Binder replacements at a helical surface of a Desulfovibrio hemerythrin-like protein

The binder covered a patch formed by two helices of a hemerythrin-like domain-containing protein from Desulfovibrio, where nonpolar side chains lay among glutamates and arginines. All structures and outcomes here were computed, with effects on binding inferred from models of the complex rather than measured.

Target sequence: MSYIEWSDELSVGYAQLDAQHKVMLEIINELFDSVSHGAGWAAMALIGVRLMEYSQVHFDAEEELMRACDFPGLALHQQEHIRFMEKIRDFMVAVEEGQSTGMLPMELFHFLQSWLAEHIMRMDKEYSVYCRTHQGAA

Starting 67-residue minibinder: SELEELEEEFERIKRAAKGSISPEEKKRLMEELIAILERLAENPPDTPETQRLVRKVVRLLLELPFN

Structure prediction before any mutation:
């Protein structure tokens, strides 16, 4: 409940992407641990920056795969990636503004937890099935 | 003090970030800003002075896009 743990149900059938999803889960769980231990704003900012950097690398890898296999849902998928990045950016803006107008770190954790699990199980599996069945025909 | 050192380092980075900078220089400055956050996170005290520096660092990081 408090943590997202990896399970094989989350696999999208690409070892590199599965490894990247595991890293994203680890960073998201670090946010929870940091909030639970009363970590200062420096630690929160650091986790936010690591999430932004790593998520961009991961989303670029997913989008390149979708582009290479001509996945018809690429644009819709990119919109969800943008929504994710915007949420992290909103958190960082709240840190910069001193918290009075921003999202709480626990609120960010719950959004990220729910978003990642739903995104993998619905949207990532769609492209992975499509790309494997259309790449394998070559 | 360590805070004073970090504030001086931040001001150097901020001056270096002014104007047109190459993508390679941007990446180096972002890594230096992240290093400041890492050092601030190692010290548990969350003083108003520390929070102010964190906010300054975050503001500059948000101005250096991750694209």
């Amino acid at each position: 409940m408090s943590y997202i743990e990896w399970s094989d149900e989350l696999s999208v059938g690409y070892a590199q992407l599965d490894a990247q999803h595991k890293v994203m889960l680890e960073i998201i769980n670090e946010l929870f641990d940091s909030v639970s231990h009363g970590a200062g704003w420096a630690a929160m900012a650091l986790i936010g920056v690591r999430l932004m950097e790593y998520s961009q690398v991961h989303f670029d890898a997913e989008e390149e795969l979708m582009r290479a296999c001509d996945f018809p849902g690429l644009a819709l998928h990119q919109q969800e990636h943008i929504r994710f990045m915007e949420k992290i950016r909103d958190f960082m803006v709240a840190v910069e503004e001193g918290q009075s107008t921003g999202m709480l770190p626990m609120e960010l954790f719950h959004f990220l937890q729910s978003w990642l699990a739903e995104h993998i199980m619905r949207m990532d599996k769609e492209y992975s099935v499509y790309c494997r069945t259309h790449q394998g025909a070559a | 003090s360590e805070l004073e050192e970090l504030e001086e380092e931040f001001e150097r980075i901020k001056r270096a970030a002014k104007g047109s900078i190459s993508p390679e220089e941007k990446k180096r400055l972002m890594e230096e800003l992240i290093a400041i956050l890492e050092r601030l996170a190692e010290n548990p005290p969350d003083t108003p002075e520390t929070q102010r520096l964190v906010r300054k660092v975050v503001r500059l990081l948000l101005e250096l896009p991750f694209n």

The binder's second and third helices faced the target from Trp41 to Glu53 and from Arg89 to Glu96. Each design was made from, and compared with, the best so far, called the baseline.

The first design was E5R+M30I+F66W. Binder Phe66 lay against target Val49, Met52 and Glu53, while Glu5 and Met30 had no lasting contacts. The design outperformed the start in silico and became the baseline. Trp66 kept the same partners, and Ile30 grazed target Val49 and Glu53. The larger ring, the isoleucine or both may have buried more nonpolar surface.

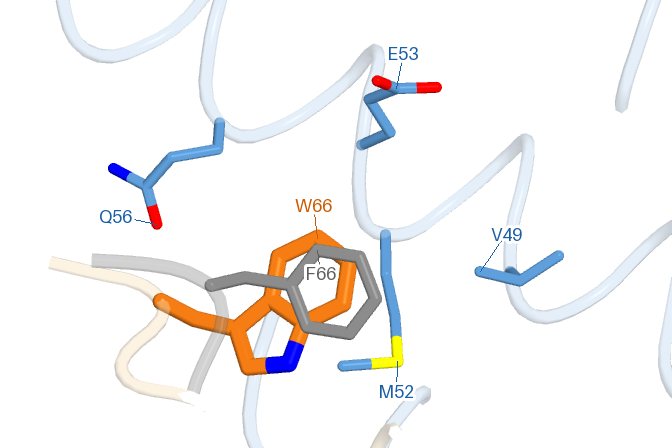
F66W with target Val49, Met52 and Glu53, showing the old side chain in gray, the new in orange and target residues in blue. The close-ups each come from a single predicted structure, whose polar contacts are dashed; only those that persist from model to model count as bonds in the text.

I34T+V58A+R59K altered binder Ile34, which touched target Leu46 and Val49; Val58, on Met92 and Glu96; and Arg59, salt-bridged to Glu96. The combination was predicted to be harmless but no better, and the baseline stayed. Thr34 kept only Leu46, Ala58 met Val95 and Glu96, and Lys59 lost the bridge. The thinner contacts did not explain the unchanged outcome.

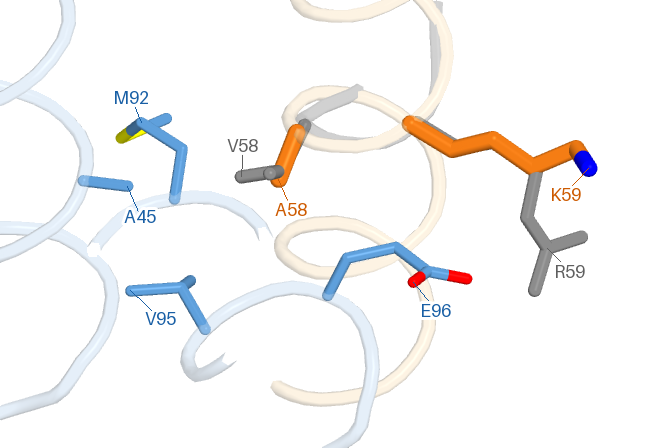
V58A+R59K with target Met92, Val95 and Glu96.

In K27A+E38D+R55E+V58I, binder Lys27 had brushed target Glu53, Glu38 had touched Leu46 and paired with Arg50, and Arg55 and Val58 had met Glu96. The modelled interaction got much weaker. Asp38 kept the salt bridge but left Leu46, Glu55 moved to Trp41, and Ile58 added Ala45 and Val95. Repulsion between Glu55 and target Glu96 plausibly contributed.

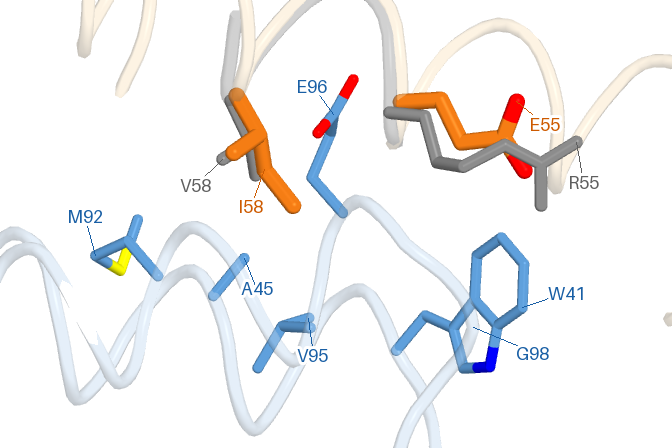
R55E+V58I with target Trp41, Met92 and Glu96.

I34K+E38Y+R59N+W66V replaced two binder residues covering target Val49, Ile34 and Trp66, and the salt-bridge partners of target Arg50 and Glu96. It underperformed in silico. Lys34 paired with target Glu53, but both earlier bridges vanished, Val66 missed Val49, and binder Glu31 approached the like-charged Glu53. These costs probably outweighed the new pair.

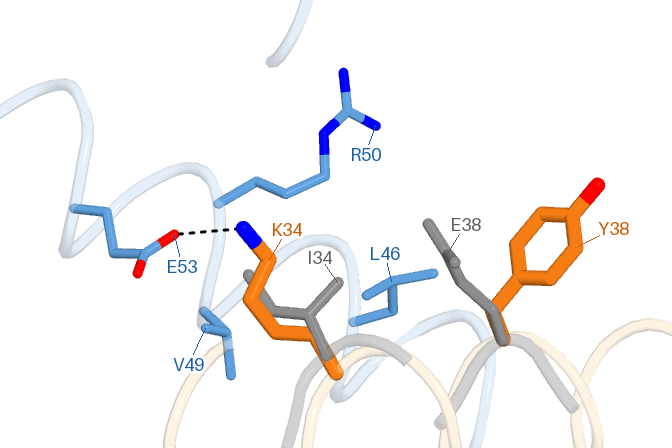
I34K+E38Y with target Leu46, Arg50 and Glu53.

L37M+A41Y+L62K changed binder Leu37, on target Ala45 and Leu46; Ala41, on Ala42 and Ala43; and Leu62, on Arg89, Met92 and Val93. This was expected to be a far weaker binder. No reliable complex emerged. Tyrosine may have been too large for the close approach to the alanines, and lysine ill suited to a nonpolar site beside an arginine.

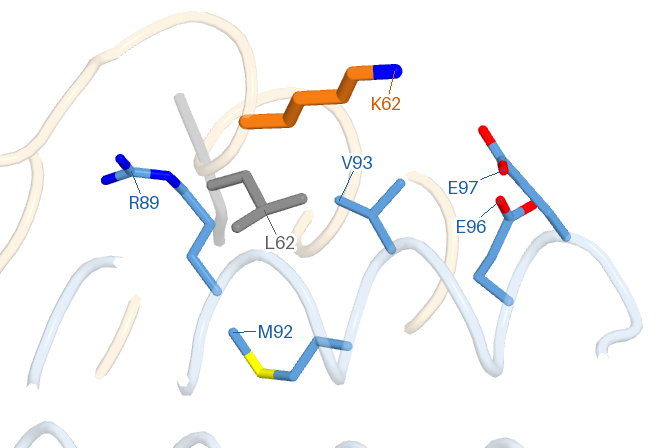
L62K with target Arg89, Met92 and Val93.

L37Y+E38H+L62A involved binder Leu37 and Glu38, both against target Leu46, and Leu62, against Met92 and its neighbours. The set was predicted to be very harmful, and the binder could not be placed with confidence. Crowding at position 37 and lost nonpolar contact at 62 were possible causes.

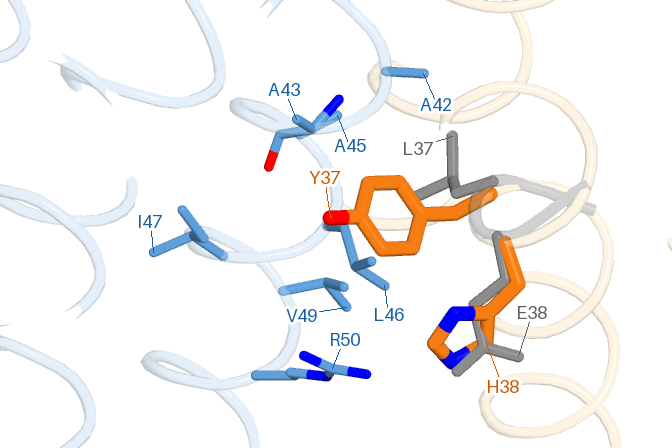
L37Y+E38H laid onto the baseline pose, with target Ala45, Leu46 and Arg50.

I30M+L37K+W66N replaced binder Ile30 and Trp66, both near target Val49 and Glu53, and Leu37, on Ala45 and Leu46. It underperformed badly in silico. The binder shifted, with Lys37 bridging to Glu53, Met30 out of contact and Asn66 only grazing Arg89. A charge within the nonpolar face may have driven the rearrangement.

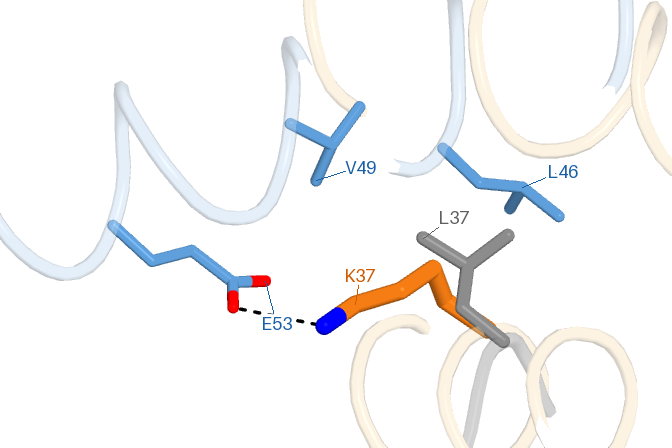
L37K with target Leu46, Val49 and Glu53, the old binder laid onto the new pose.

In E38Q+D46I+Q51T, binder Glu38 had paired with target Arg50, loop residue Asp46 had skimmed Gly40 and Trp41, and Gln51 had rested on Trp41. The modelled interaction got weaker. Neutral Gln38 kept Leu46 without the salt bridge, and neither Ile46 nor Thr51 held Trp41. Either loss could have mattered.

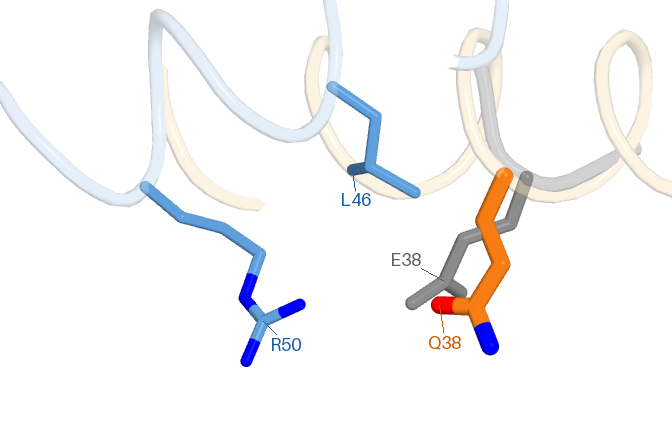
E38Q with target Leu46 and Arg50.

I30P+L37E+L40V fell within the binder's second helix, where Leu37 sat on target Ala45 and Leu46, Ile30 brushed Val49 and Glu53, and Leu40 brushed Ala42. A much weaker binder was predicted, with no dependable placement. Proline tends to disrupt helices, and glutamate was probably costly to bury.

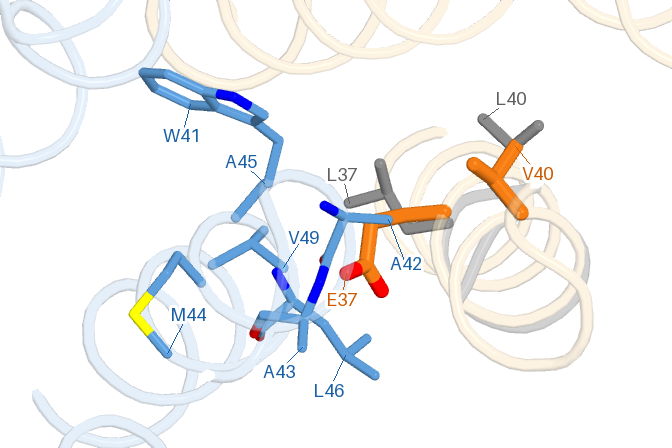
L37E+L40V laid onto the baseline pose, with target Ala42, Ala45 and Leu46.

L40F+R55T+R59M replaced binder Leu40, near target Ala42, and both arginines contacting target Glu96. The modelled interaction weakened greatly. Thr55 hydrogen-bonded to Trp41, but Met59 hardly reached Glu96, and binder Leu37 and Ala41 lost Ala45 and Ala42, respectively. Lost charge attraction and looser packing were both plausible reasons.

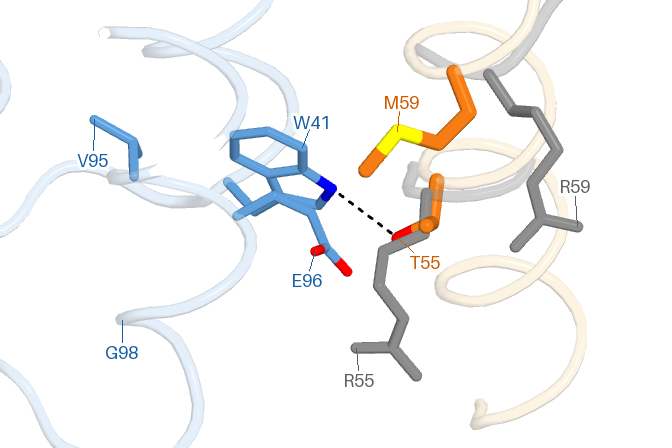
R55T+R59M with target Trp41 and Glu96.

In E31R+A35P+V58A+L61V, binder Glu31 and Ala35 had lacked stable contacts, Val58 had touched target Met92 and Glu96, and Leu61 had touched Val49. The modelled interaction got stronger, and all four replacements entered the baseline. Arg31 formed a salt bridge with target Glu53, as did binder Lys27 with target Asp60. Ala58 met Val95 and Glu96, Val61 met Met52, and Pro35 made no steady contact. The new charge pairs offered a likely explanation, although no replacement was tested alone.

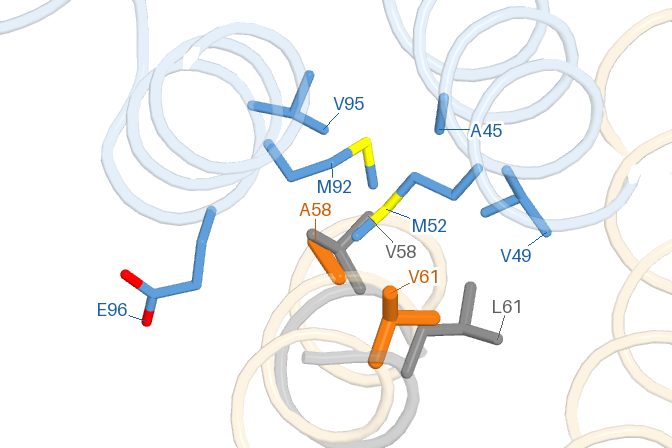
V58A+L61V with target Met52, Val95 and Glu96.

K27Q+L37Y+A58F+R59K altered the binder's salt-bridge partners for target Asp60 and Glu96, along with Leu37, on Ala45, Leu46 and Val49, and Ala58, on Val95 and Glu96. It greatly underperformed the new baseline in silico. The binder moved: Tyr37 lay toward Arg50 and Glu53, Phe58 touched both target helices, and the bridges to Asp60, Glu53 and Glu96 disappeared. The two rings may have wedged the binder out of position.

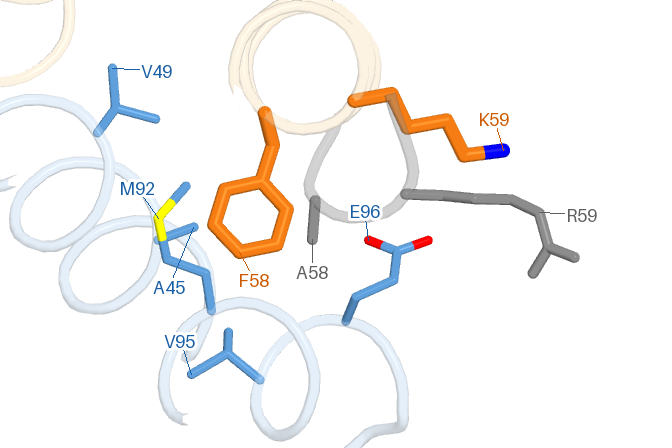
A58F+R59K with target Ala45, Met92 and Glu96.

I34V+R55H+A58G+V61K changed binder Ile34, on target Val49 and Arg50; Arg55 and Ala58, on Glu96; and Val61, on Met52. Together they were predicted to be severely harmful. The binding geometry was uncertain, but glycine could have destabilized the third helix, and lysine brought charge to a nonpolar contact.

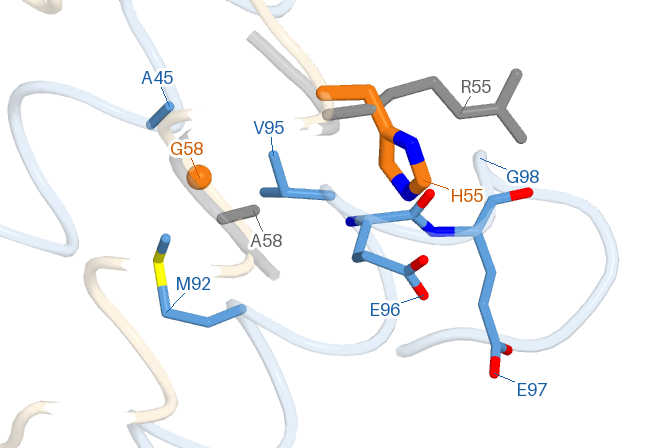
R55H+A58G laid onto the baseline pose, with target Val95 and Glu96.

In R31I+I34V+A41L, binder Arg31 had paired with target Glu53, Ile34 had covered Val49 and Arg50, and Ala41 had met Ala42 and Ala43. The result was expected to be a far weaker binder. Ile31 lost contact, Val34 touched only lightly, Leu41 lay on Ala43 and Leu46, and the bridge to target Asp60 broke. Added bulk at 41 may have compounded the loss of charge pairs.

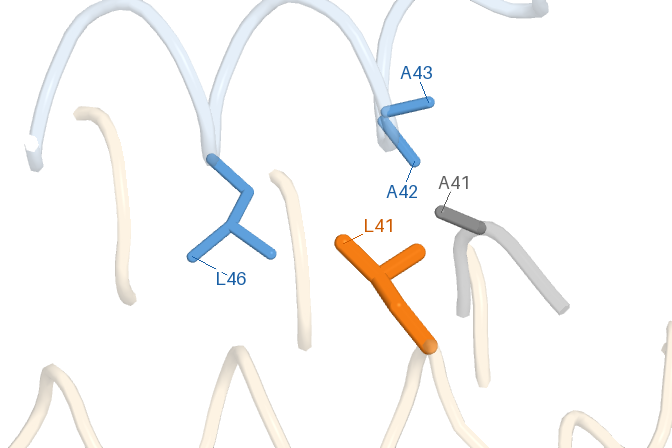
A41L with target Ala42, Ala43 and Leu46.

R31F+E38R+V54L+R59Y replaced the binder arginines paired with target Glu53 and Glu96, plus Glu38, on Leu46, and Val54, on Trp41 and Ala42. In silico it underperformed by a wide margin and gave no trustworthy arrangement. The aromatic residues could not supply salt bridges, and Arg38 may have repelled target Arg50.

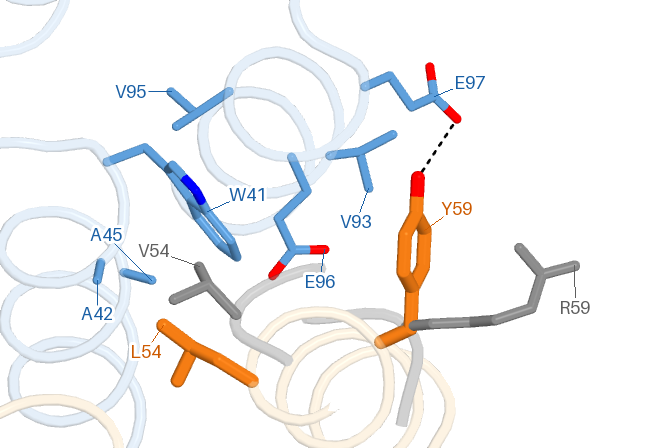
V54L+R59Y laid onto the baseline pose, with target Trp41, Ala42 and Glu96.

R31P+A41G+V61A shortened the binder side chains that met target Glu53, Ala42 with Ala43, and Met52, respectively. The set was predicted to be harmful. Pro31 still touched Glu53 without a salt bridge, Gly41 only skimmed Ala42, and Ala61 kept Met52. Binder Asp46 lost its hydrogen bond to target Trp41. Missing polar contacts and two poor helix formers probably contributed.

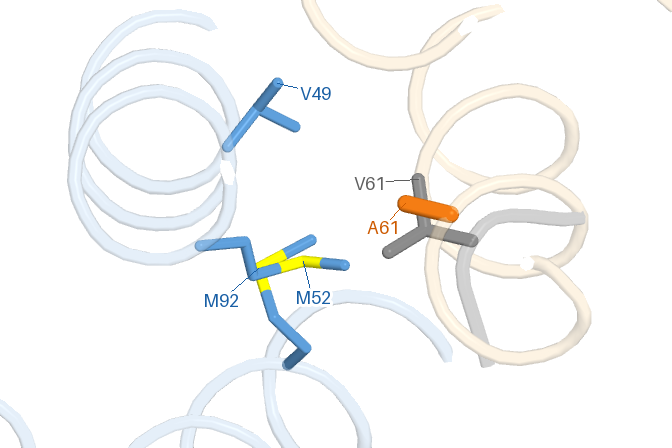
V61A with target Val49, Met52 and Met92.

In R31M+L62F+L64Q, binder Arg31 had bridged to target Glu53, Leu62 had nestled among Arg89, Met92, Val93 and Glu96, and Leu64 had grazed Arg89. The modelled interaction got far weaker, leaving the binder's position unresolved. Phenylalanine may have fitted the leucine site poorly, while methionine gave up a charge pair.

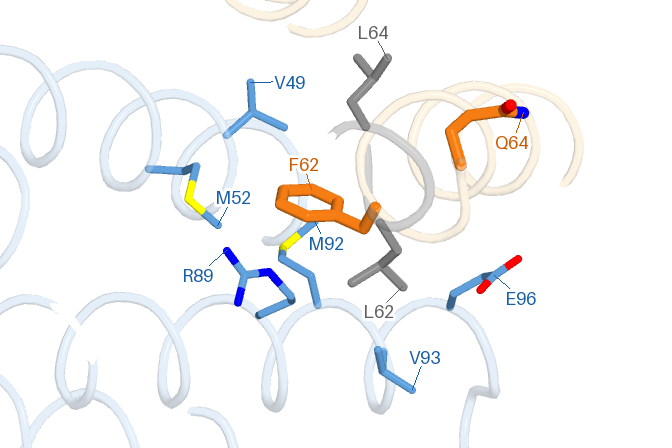
L62F+L64Q with target Arg89, Met92 and Val93.

The best design carried E5R+M30I+F66W and E31R+A35P+V58A+L61V. It far outperformed the start in silico, and its interface was predicted with confidence.

Final sequence: SELERLEEEFERIKRAAKGSISPEEKKRLIRELIPILERLAENPPDTPETQRLVRKVARLVLELPWN

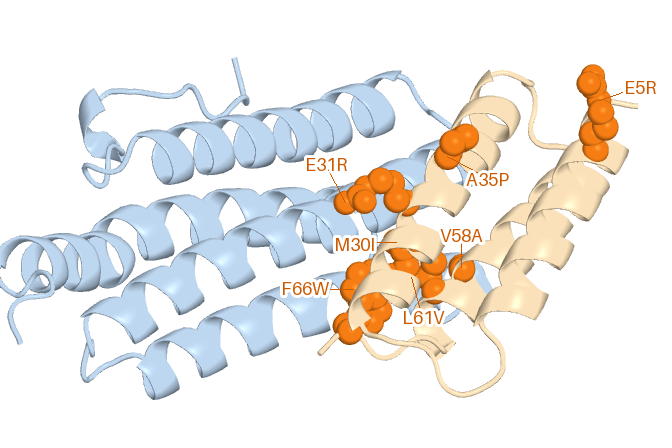
The final complex, with the target pale blue, the binder pale orange and side chains that differ from the start as orange spheres.

Overall, the predictions favored a closely fitted nonpolar centre: binder Ile34 and Leu37 over target Val49, Leu62 against Met92 and Val93, Val61 and Trp66 on Met52, and Val54 on Trp41, with small alanines at binder positions 41 and 58. Around it they favored positive side chains facing the target's acids, namely Lys27 at Asp60, Arg31 at Glu53, and Arg55 and Arg59 at Glu96, while retaining binder Glu38 and Asp46. They disfavored designs that replaced Leu37 or Leu62, added bulk at 41 or 58, put charge at 37, 61 or 62, or removed Arg31 or Arg55. Because replacements always came in groups, each of these preferences remained an inference.